Side-chain requirements of a minibinder for the WYL domain of CapW

A tryptophan on a β-strand was the most distinctive residue of the site studied on the WYL domain of CapW, a DNA-binding transcriptional repressor from Pseudomonas aeruginosa. The site also took in a helix and the N-terminal loop of the domain. All structures were predicted, and every outcome came from comparing computed interfaces rather than from measurement.

The target sequence was: GRRLNADIVGVILRAIRETGFIEVFYQSLTDPEGGERMLSPHALVHDGNRWHVRAYCHKRKAFRDFSLTRIKCCKYVGQDR

The starting minibinder, of 90 residues, was: MLIIKFKLKKKGSSAEIYGPEAKIIAKDKDNIIVKFGDKEVKLKNQPSKIADAILEILKIASKEGYSLDDLKPVDKNGKESNLLFLHVLQ

In silico complex, binder last:
Amino acid sequence: GRRLNADIVGVILRAIRETGFIEVFYQSLTDPEGGERMLSPHALVHDGNRWHVRAYCHKRKAFRDFSLTRIKCCKYVGQDR
Amino acid sequence: MLIIKFKLKKKGSSAEIYGPEAKIIAKDKDNIIVKFGDKEVKLKNQPSKIADAILEILKIASKEGYSLDDLKPVDKNGKESNLLFLHVLQ
């Protein structure tokens, strides 16, 4: 749905604060089955319309923006060192 | 100046019952005010980062029986704004 999830937002903010790793299940229009991503979140970003987490995606080895409403579940994995 | 409005919804209700409007008013990194409804929230420590202020509102809302429905960045006139505003916290 379009509603934000407080638990997911909380995990992401914790990871931003602690320089932590999170594992998310992410679904998009181009990948509706979705998949797991290992992320190092850096910031919450609002583009005028939707919230995103700006995070280093370890699969892609690049920073990417992930829509918060497309994260279906989210787990704090640990701190980066 | 950054203002973030929280839209809170009563937990466990099939009806759309909204709680008090909560908000963060960040004049700068050292001047962050947290409001829950029309009351300023007195924190043990002044939050020095917006992420900490958001986490405090989410904690209070959960204790009061509300869940998060939306977060909206707004300008001083209450209009939605296209802002980039949170950095990695160190």

In the starting model, binder helix 1 lay against target L13 and R17, while binder strand 5 ran from target R3 and L4 to H46 and W51. Each variant was made from the best design up to that point, called the parent sequence, and all changes were in the binder.

The first variant was L68F/L86E/L89I. Binder L68, in strand 5, had rested on target L4, A6 and V9, while L86 and L89 had grazed target L44 and I16, respectively. With these changes, the binder was predicted to rank far below the parent sequence. No reliable pose emerged, so the bulkier ring could not be separated from the other changes as a cause.

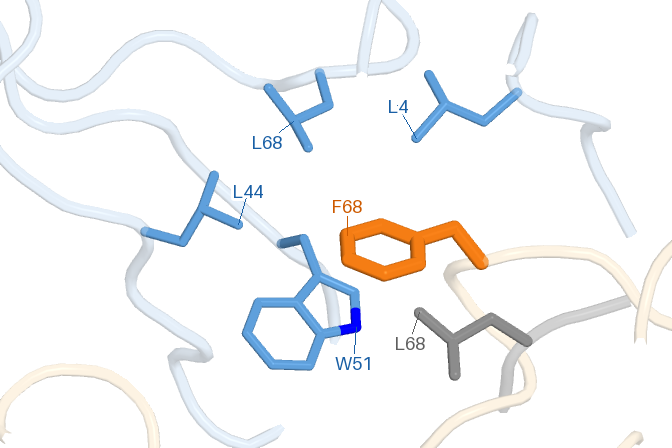
L68F is shown with target L4, L44, W51 and L68, with the old side chain in gray, the new one in orange and target residues in blue. In every panel, a dashed line is a polar contact in that particular model; the text follows the consensus of the predictions, so the two can differ.

In Q46T/F85K/H87Y, binder Q46 had made no steady contact, while F85 in strand 6 and H87 in the following loop had brushed target H46 and A43. Predicted affinity increased, and this variant became the parent sequence. T46 stayed clear of the target, K85 remained near target H46, and Y87 lightly met target L44 and V45. Elsewhere, binder I4 gained target W51 and binder A51 gained L13 and I16, although binder L68 lost L4 and A6. The benefit may have come from a subtle reseating, but no single change could be credited.

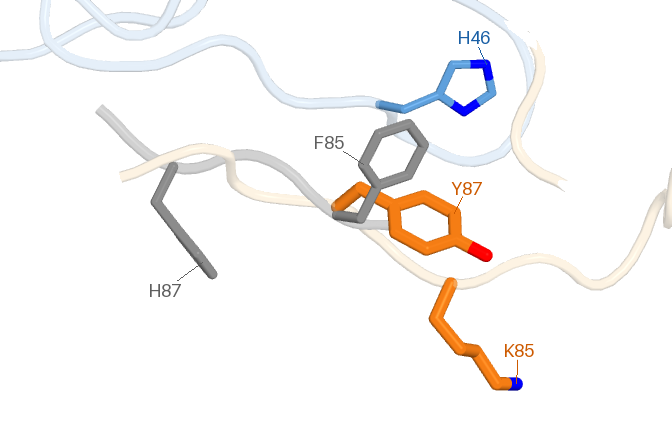
H87Y and F85K are shown with target H46.

V88P altered a binder loop residue that had lain against target A43 and V45. The binder was predicted to hold the target less firmly. P88 kept target A43 and formed a backbone hydrogen bond with L44, but gave up V45. Proline restricts the backbone, which may have cost more than the new bond returned.

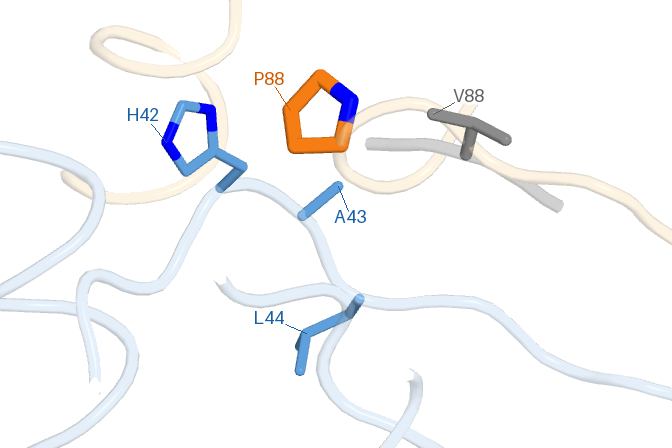
V88P is shown with target H42, A43 and L44.

In A51S/P73N/L86T, binder A51 had nestled among target L13, I16 and R17, P73 had lain on target H46 and W51, and L86 had skimmed target V45. The binder was expected to rank far below the parent sequence, and it could not be placed with confidence. Each change introduced a polar group, which is costly to bury without a partner and plausibly disturbed the packing.

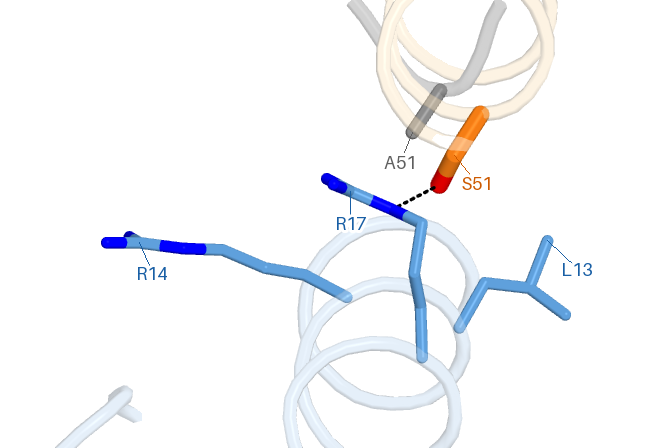
A51S is shown with target L13, R14 and R17.

L71Y/P73S/V88M replaced binder L71, which had contacted target L4 and W51 and hydrogen-bonded to W51 through its backbone. It also replaced P73, on target H46 and W51, and V88, on target A43 and V45. Computed affinity fell sharply, with no dependable pose. Tyrosine may have been too bulky, or serine too small and polar to cover the aromatic rings.

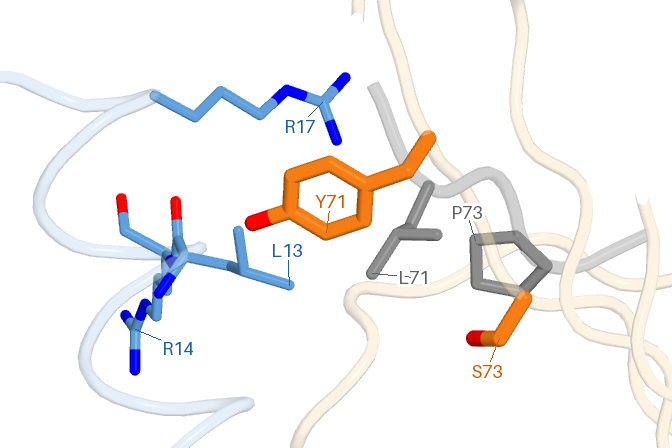
L71Y and P73S are shown with target L13, R14 and R17.

K85D/Q90I changed binder residues that had only brushed target H46 and R54, respectively. The modelled binder held the target much less firmly. D85 lay near target H46, D47 and G48, and I90 settled on target I16, while binder A51 lost L13 and I16. Repulsion from target D47 and displacement of helix 1 by the new isoleucine were both possible causes.

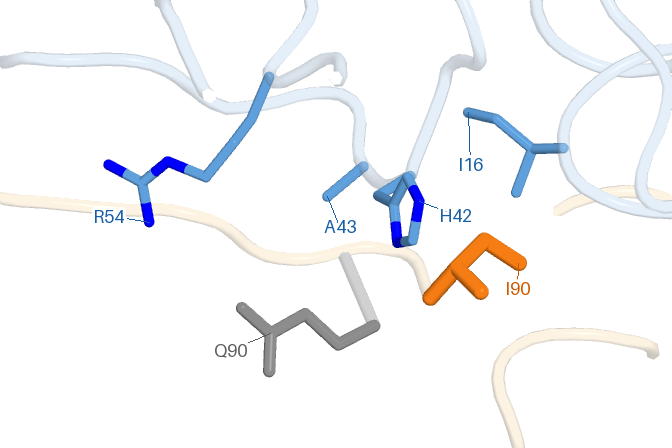
Q90I is shown with target I16, H42, A43 and R54.

L84Q/L86Q lay in binder strand 6, where L84 had no lasting contact and L86 had just reached target V45. The binder was predicted to rank below the parent sequence. Q86 pressed more closely on V45, but the pose shifted, parting binder I4 from target W51 and binder A51 from target L13. The leucines may have helped to position this edge of the binder.

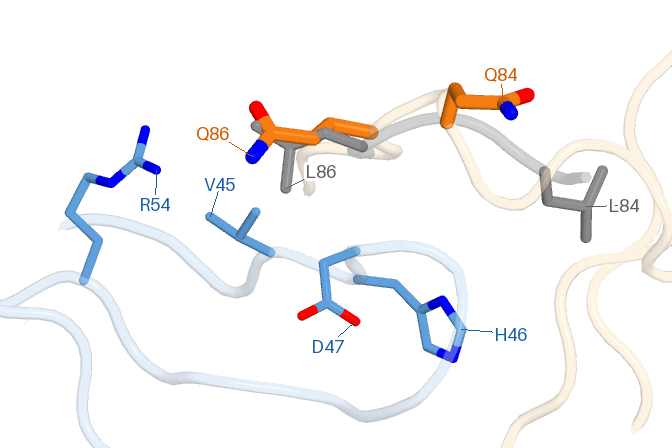
L86Q and L84Q are shown with target V45, H46, D47 and R54.

In A51M/L68Y/D69Y, binder A51 had touched target L13, I16 and R17, and L68 had touched target V9. Binder D69 had formed a salt bridge with target R3 and a backbone hydrogen bond with L4. Predicted affinity decreased greatly, and the binding mode became uncertain. Loss of the charge pair, crowding by the larger side chains, or both could have been responsible.

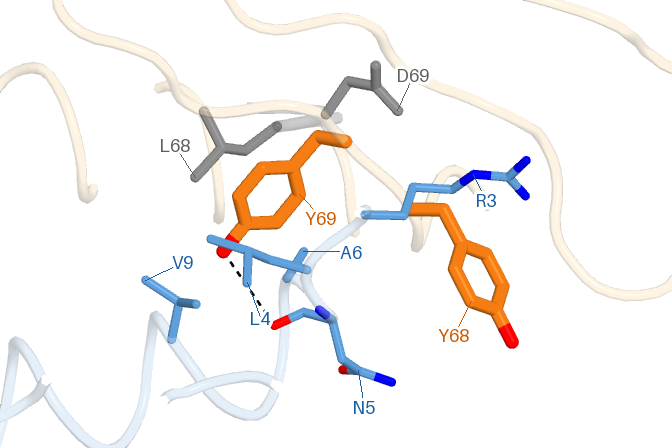
D69Y and L68Y are shown with target R3, L4, N5, A6 and V9.

L55V shortened a residue of binder helix 1 that had covered target G10, L13 and R17. The binder was expected to hold the target far less firmly. V55 retained only a faint contact with G10, and the pose moved. Glycine leaves a hollow on a helix surface, which leucine probably filled better than the shorter, β-branched valine.

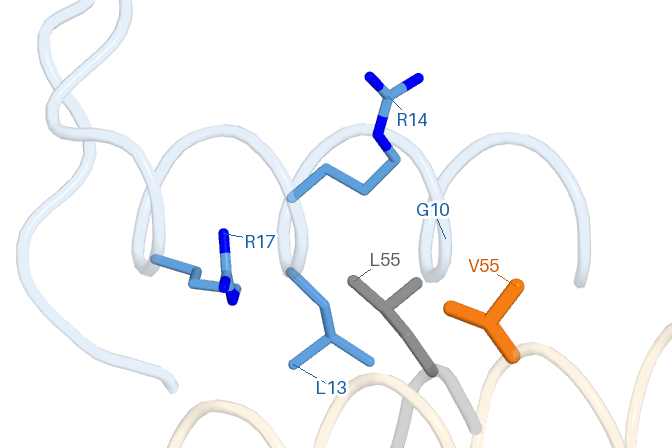
L55V is shown with target G10, L13, R14 and R17.

A51M/Y87W enlarged binder A51, which had faced target L13, I16 and R17, and Y87, which had skirted target L44 and V45. The predictions placed this binder below the parent sequence. M51 kept target L13 and I16, and W87 reached target W51, but binder I4 lost W51 and binder D52 and L55 no longer packed against R17. The added bulk appeared to displace existing contacts.

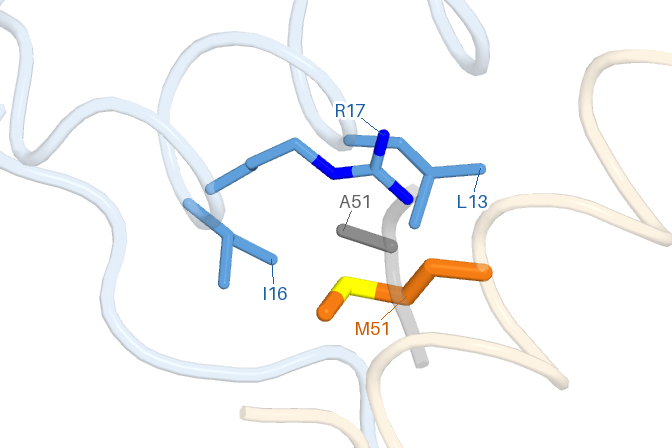
A51M is shown with target L13, I16 and R17.

D70L changed a residue of binder strand 5 that had made glancing contact with target R2 and L4. Computed affinity dropped steeply, and no trustworthy pose was found. Such slight contacts did not explain the size of the loss, although the aspartate may have complemented the arginines of the target loop.

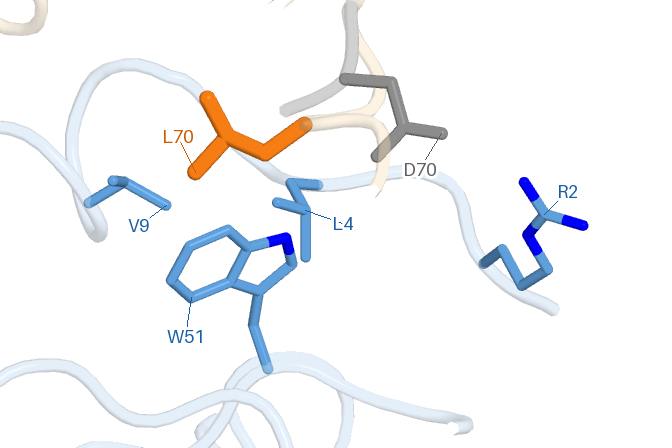
D70L is shown with target R2, L4, V9 and W51.

In I54R/D69F/Y87S, binder I54 had leaned on target L13, D69 had paired with target R3 and L4, and Y87 had grazed target L44 and V45. The binder was predicted to hold the target much less firmly, and its placement was unresolved. Putting a charge against a leucine and removing a salt bridge were both likely liabilities.

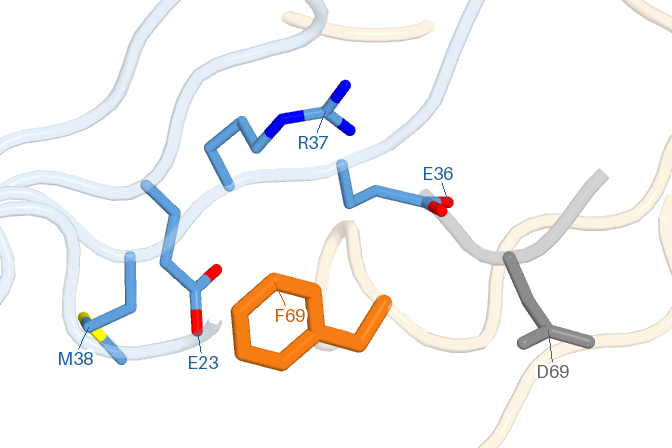
D69F is shown with target E23, E36, R37 and M38.

L55F/L68M/V88Y involved binder L55 on target G10, L13 and R17, binder L68 on V9, and binder V88 on A43 and V45. The binder was expected to rank far below the parent sequence. It had no convincing pose, which suggested that hydrophobic character was insufficient without a matching shape.

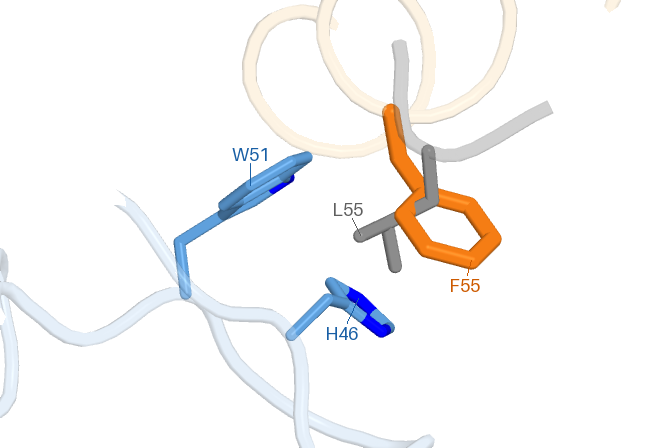
L55F is shown with target H46 and W51.

D69E/L71M lay in binder strand 5, where D69 had engaged target R3 and the L4 backbone, and L71 had lain against target L4 and W51. Predicted affinity increased, and both changes were carried into the parent sequence. E69 and M71 preserved the interactions of their predecessors. Binder L58 gained target V9 and binder L68 regained L4 and A6, while binder A51 left the target helix. The longer, more flexible side chains may have let the strand settle more comfortably against the same partners.

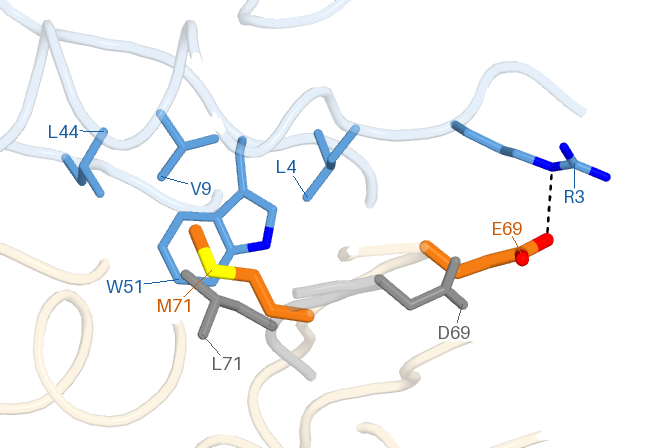
L71M and D69E are shown with target R3, L4, V9, L44 and W51.

In L68D/D70M/M71I, binder L68 had rested on target L4 and A6, D70 had brushed L4, and M71 had contacted L4 and W51. The modelled binder held the target far less firmly. It adopted a different pose, with D68 loosely near target G1, R2, H46 and N49, M70 without steady contact, and the I71 backbone bonded to target H46. The altered strand apparently no longer suited the nonpolar patch around target L4.

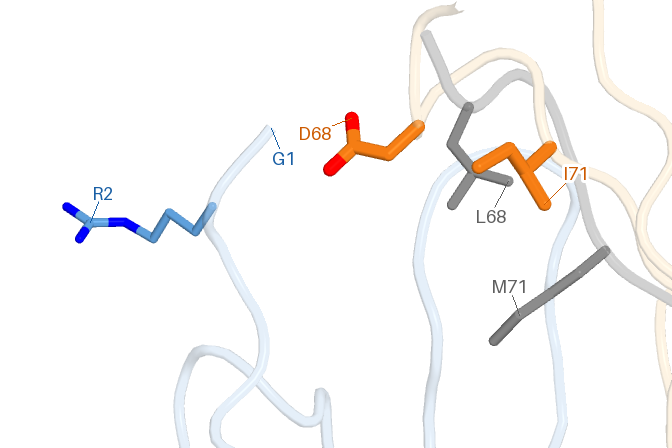
L68D and M71I are shown with target G1 and R2.

L55T replaced a binder leucine that, in this parent sequence, had lain against target L13. The binder was predicted to rank below the parent sequence. T55 hydrogen-bonded to target R17, but the L13 contact was lost, as was the salt bridge from binder D52 to R17. As with valine, a short β-branched residue seemed unable to supply the packing of leucine.

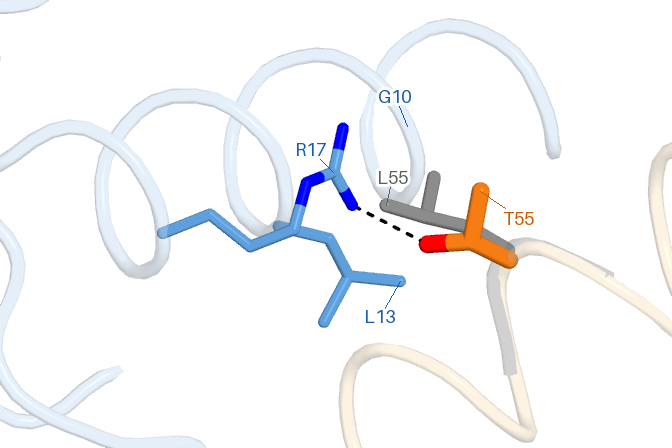
L55T is shown with target G10, L13 and R17.

In K85Y/L86E/Y87H, binder K85 and Y87 had formed backbone hydrogen bonds with target H46 and L44, and L86 had touched target W51. Computed affinity decreased. In a shifted pose, Y85 lay on target V45 and H46, E86 scarcely reached target R54, and H87 had no stable partner. Losing the backbone pairing and the tryptophan contact probably outweighed the new packing.

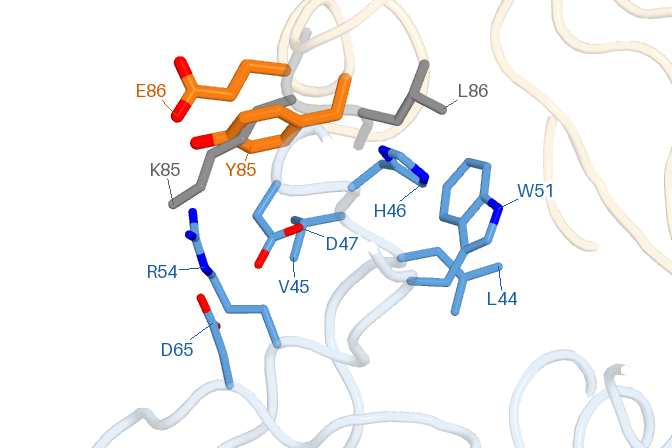
K85Y and L86E are shown with target L44, V45, H46, W51 and R54, among others.

M71L restored the original binder residue where methionine had contacted target L4 and W51, while leaving E69 in place. The binder was predicted to hold the target far less firmly. L71 had the same partners, but the pose shifted, and packing was lost between binder E69 and target R3 and between binder P73 and target W51. Methionine therefore mattered, at least alongside E69, perhaps because its unbranched chain let its neighbours seat closely.

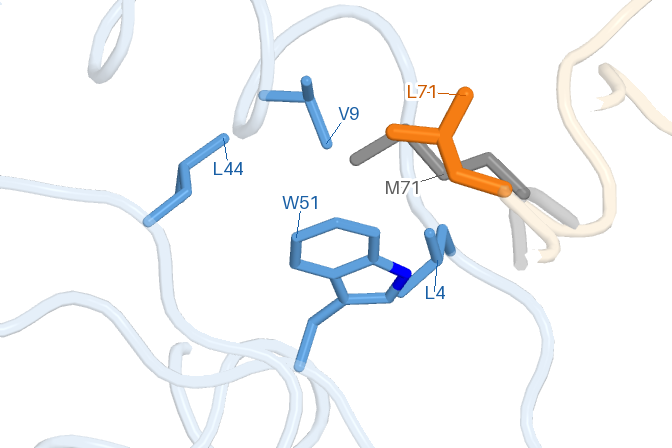
M71L is shown with target L4, V9, L44 and W51.

S48H changed a binder residue in the loop before helix 1 that had touched target R17. With this change, the binder was predicted to rank above the parent sequence, and it was retained. H48 lay against R17 and added a hydrogen bond to its backbone. The imidazole probably offered the reach for that bond together with a broader packing surface.

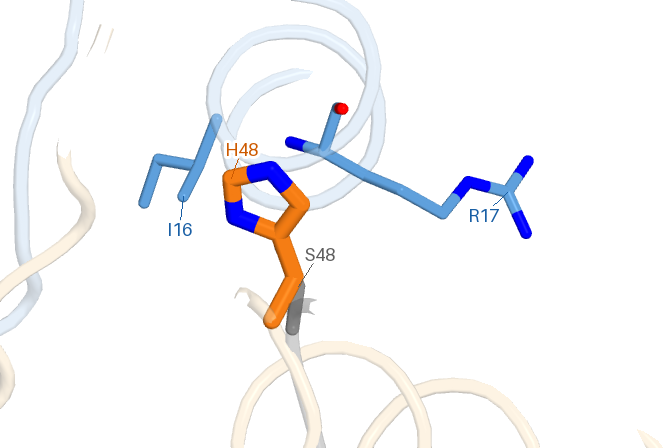
S48H is shown with target I16 and R17.

The best design overall carried Q46T/S48H/D69E/L71M/F85K/H87Y. It had a confidently modelled interface and was predicted to rank far above the starting design.

Its sequence was: MLIIKFKLKKKGSSAEIYGPEAKIIAKDKDNIIVKFGDKEVKLKNTPHKIADAILEILKIASKEGYSLEDMKPVDKNGKESNLLKLYVLQ

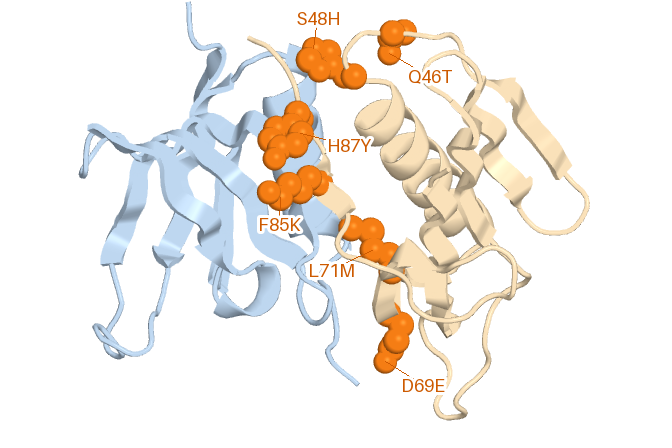
The final complex is shown with the target in pale blue, the binder in pale orange and the side chains that differ from the start as orange spheres.

Taken together, the predictions favored an interface carried by binder strand 5 and helix 1. On the strand, they favored leucine at 68 against target L4 and A6, an acidic residue at 69 for target R3, and aspartate at 70. Methionine at 71, paired with glutamate at 69, suited target L4 and W51, while proline at 73 covered target H46 and W51. The target helix was best met by leucine at binder position 55, with A51, I54 and L58 completing a nonpolar face over target L13 and V9, and by histidine at 48 bonding to the backbone of target R17. Single changes supported the preferences at 48, 55, 70 and 71, whereas the others, including K85 and Y87 at the periphery, rested on combined changes or contacts alone.

The predictions disfavored short β-branched residues at binder position 55, proline at 88, and combinations that brought aromatic bulk into strand 5, polar groups into nonpolar contacts, or acidic residues into strand 6. A new contact was seldom enough to raise predicted affinity when it came at the expense of the existing fit.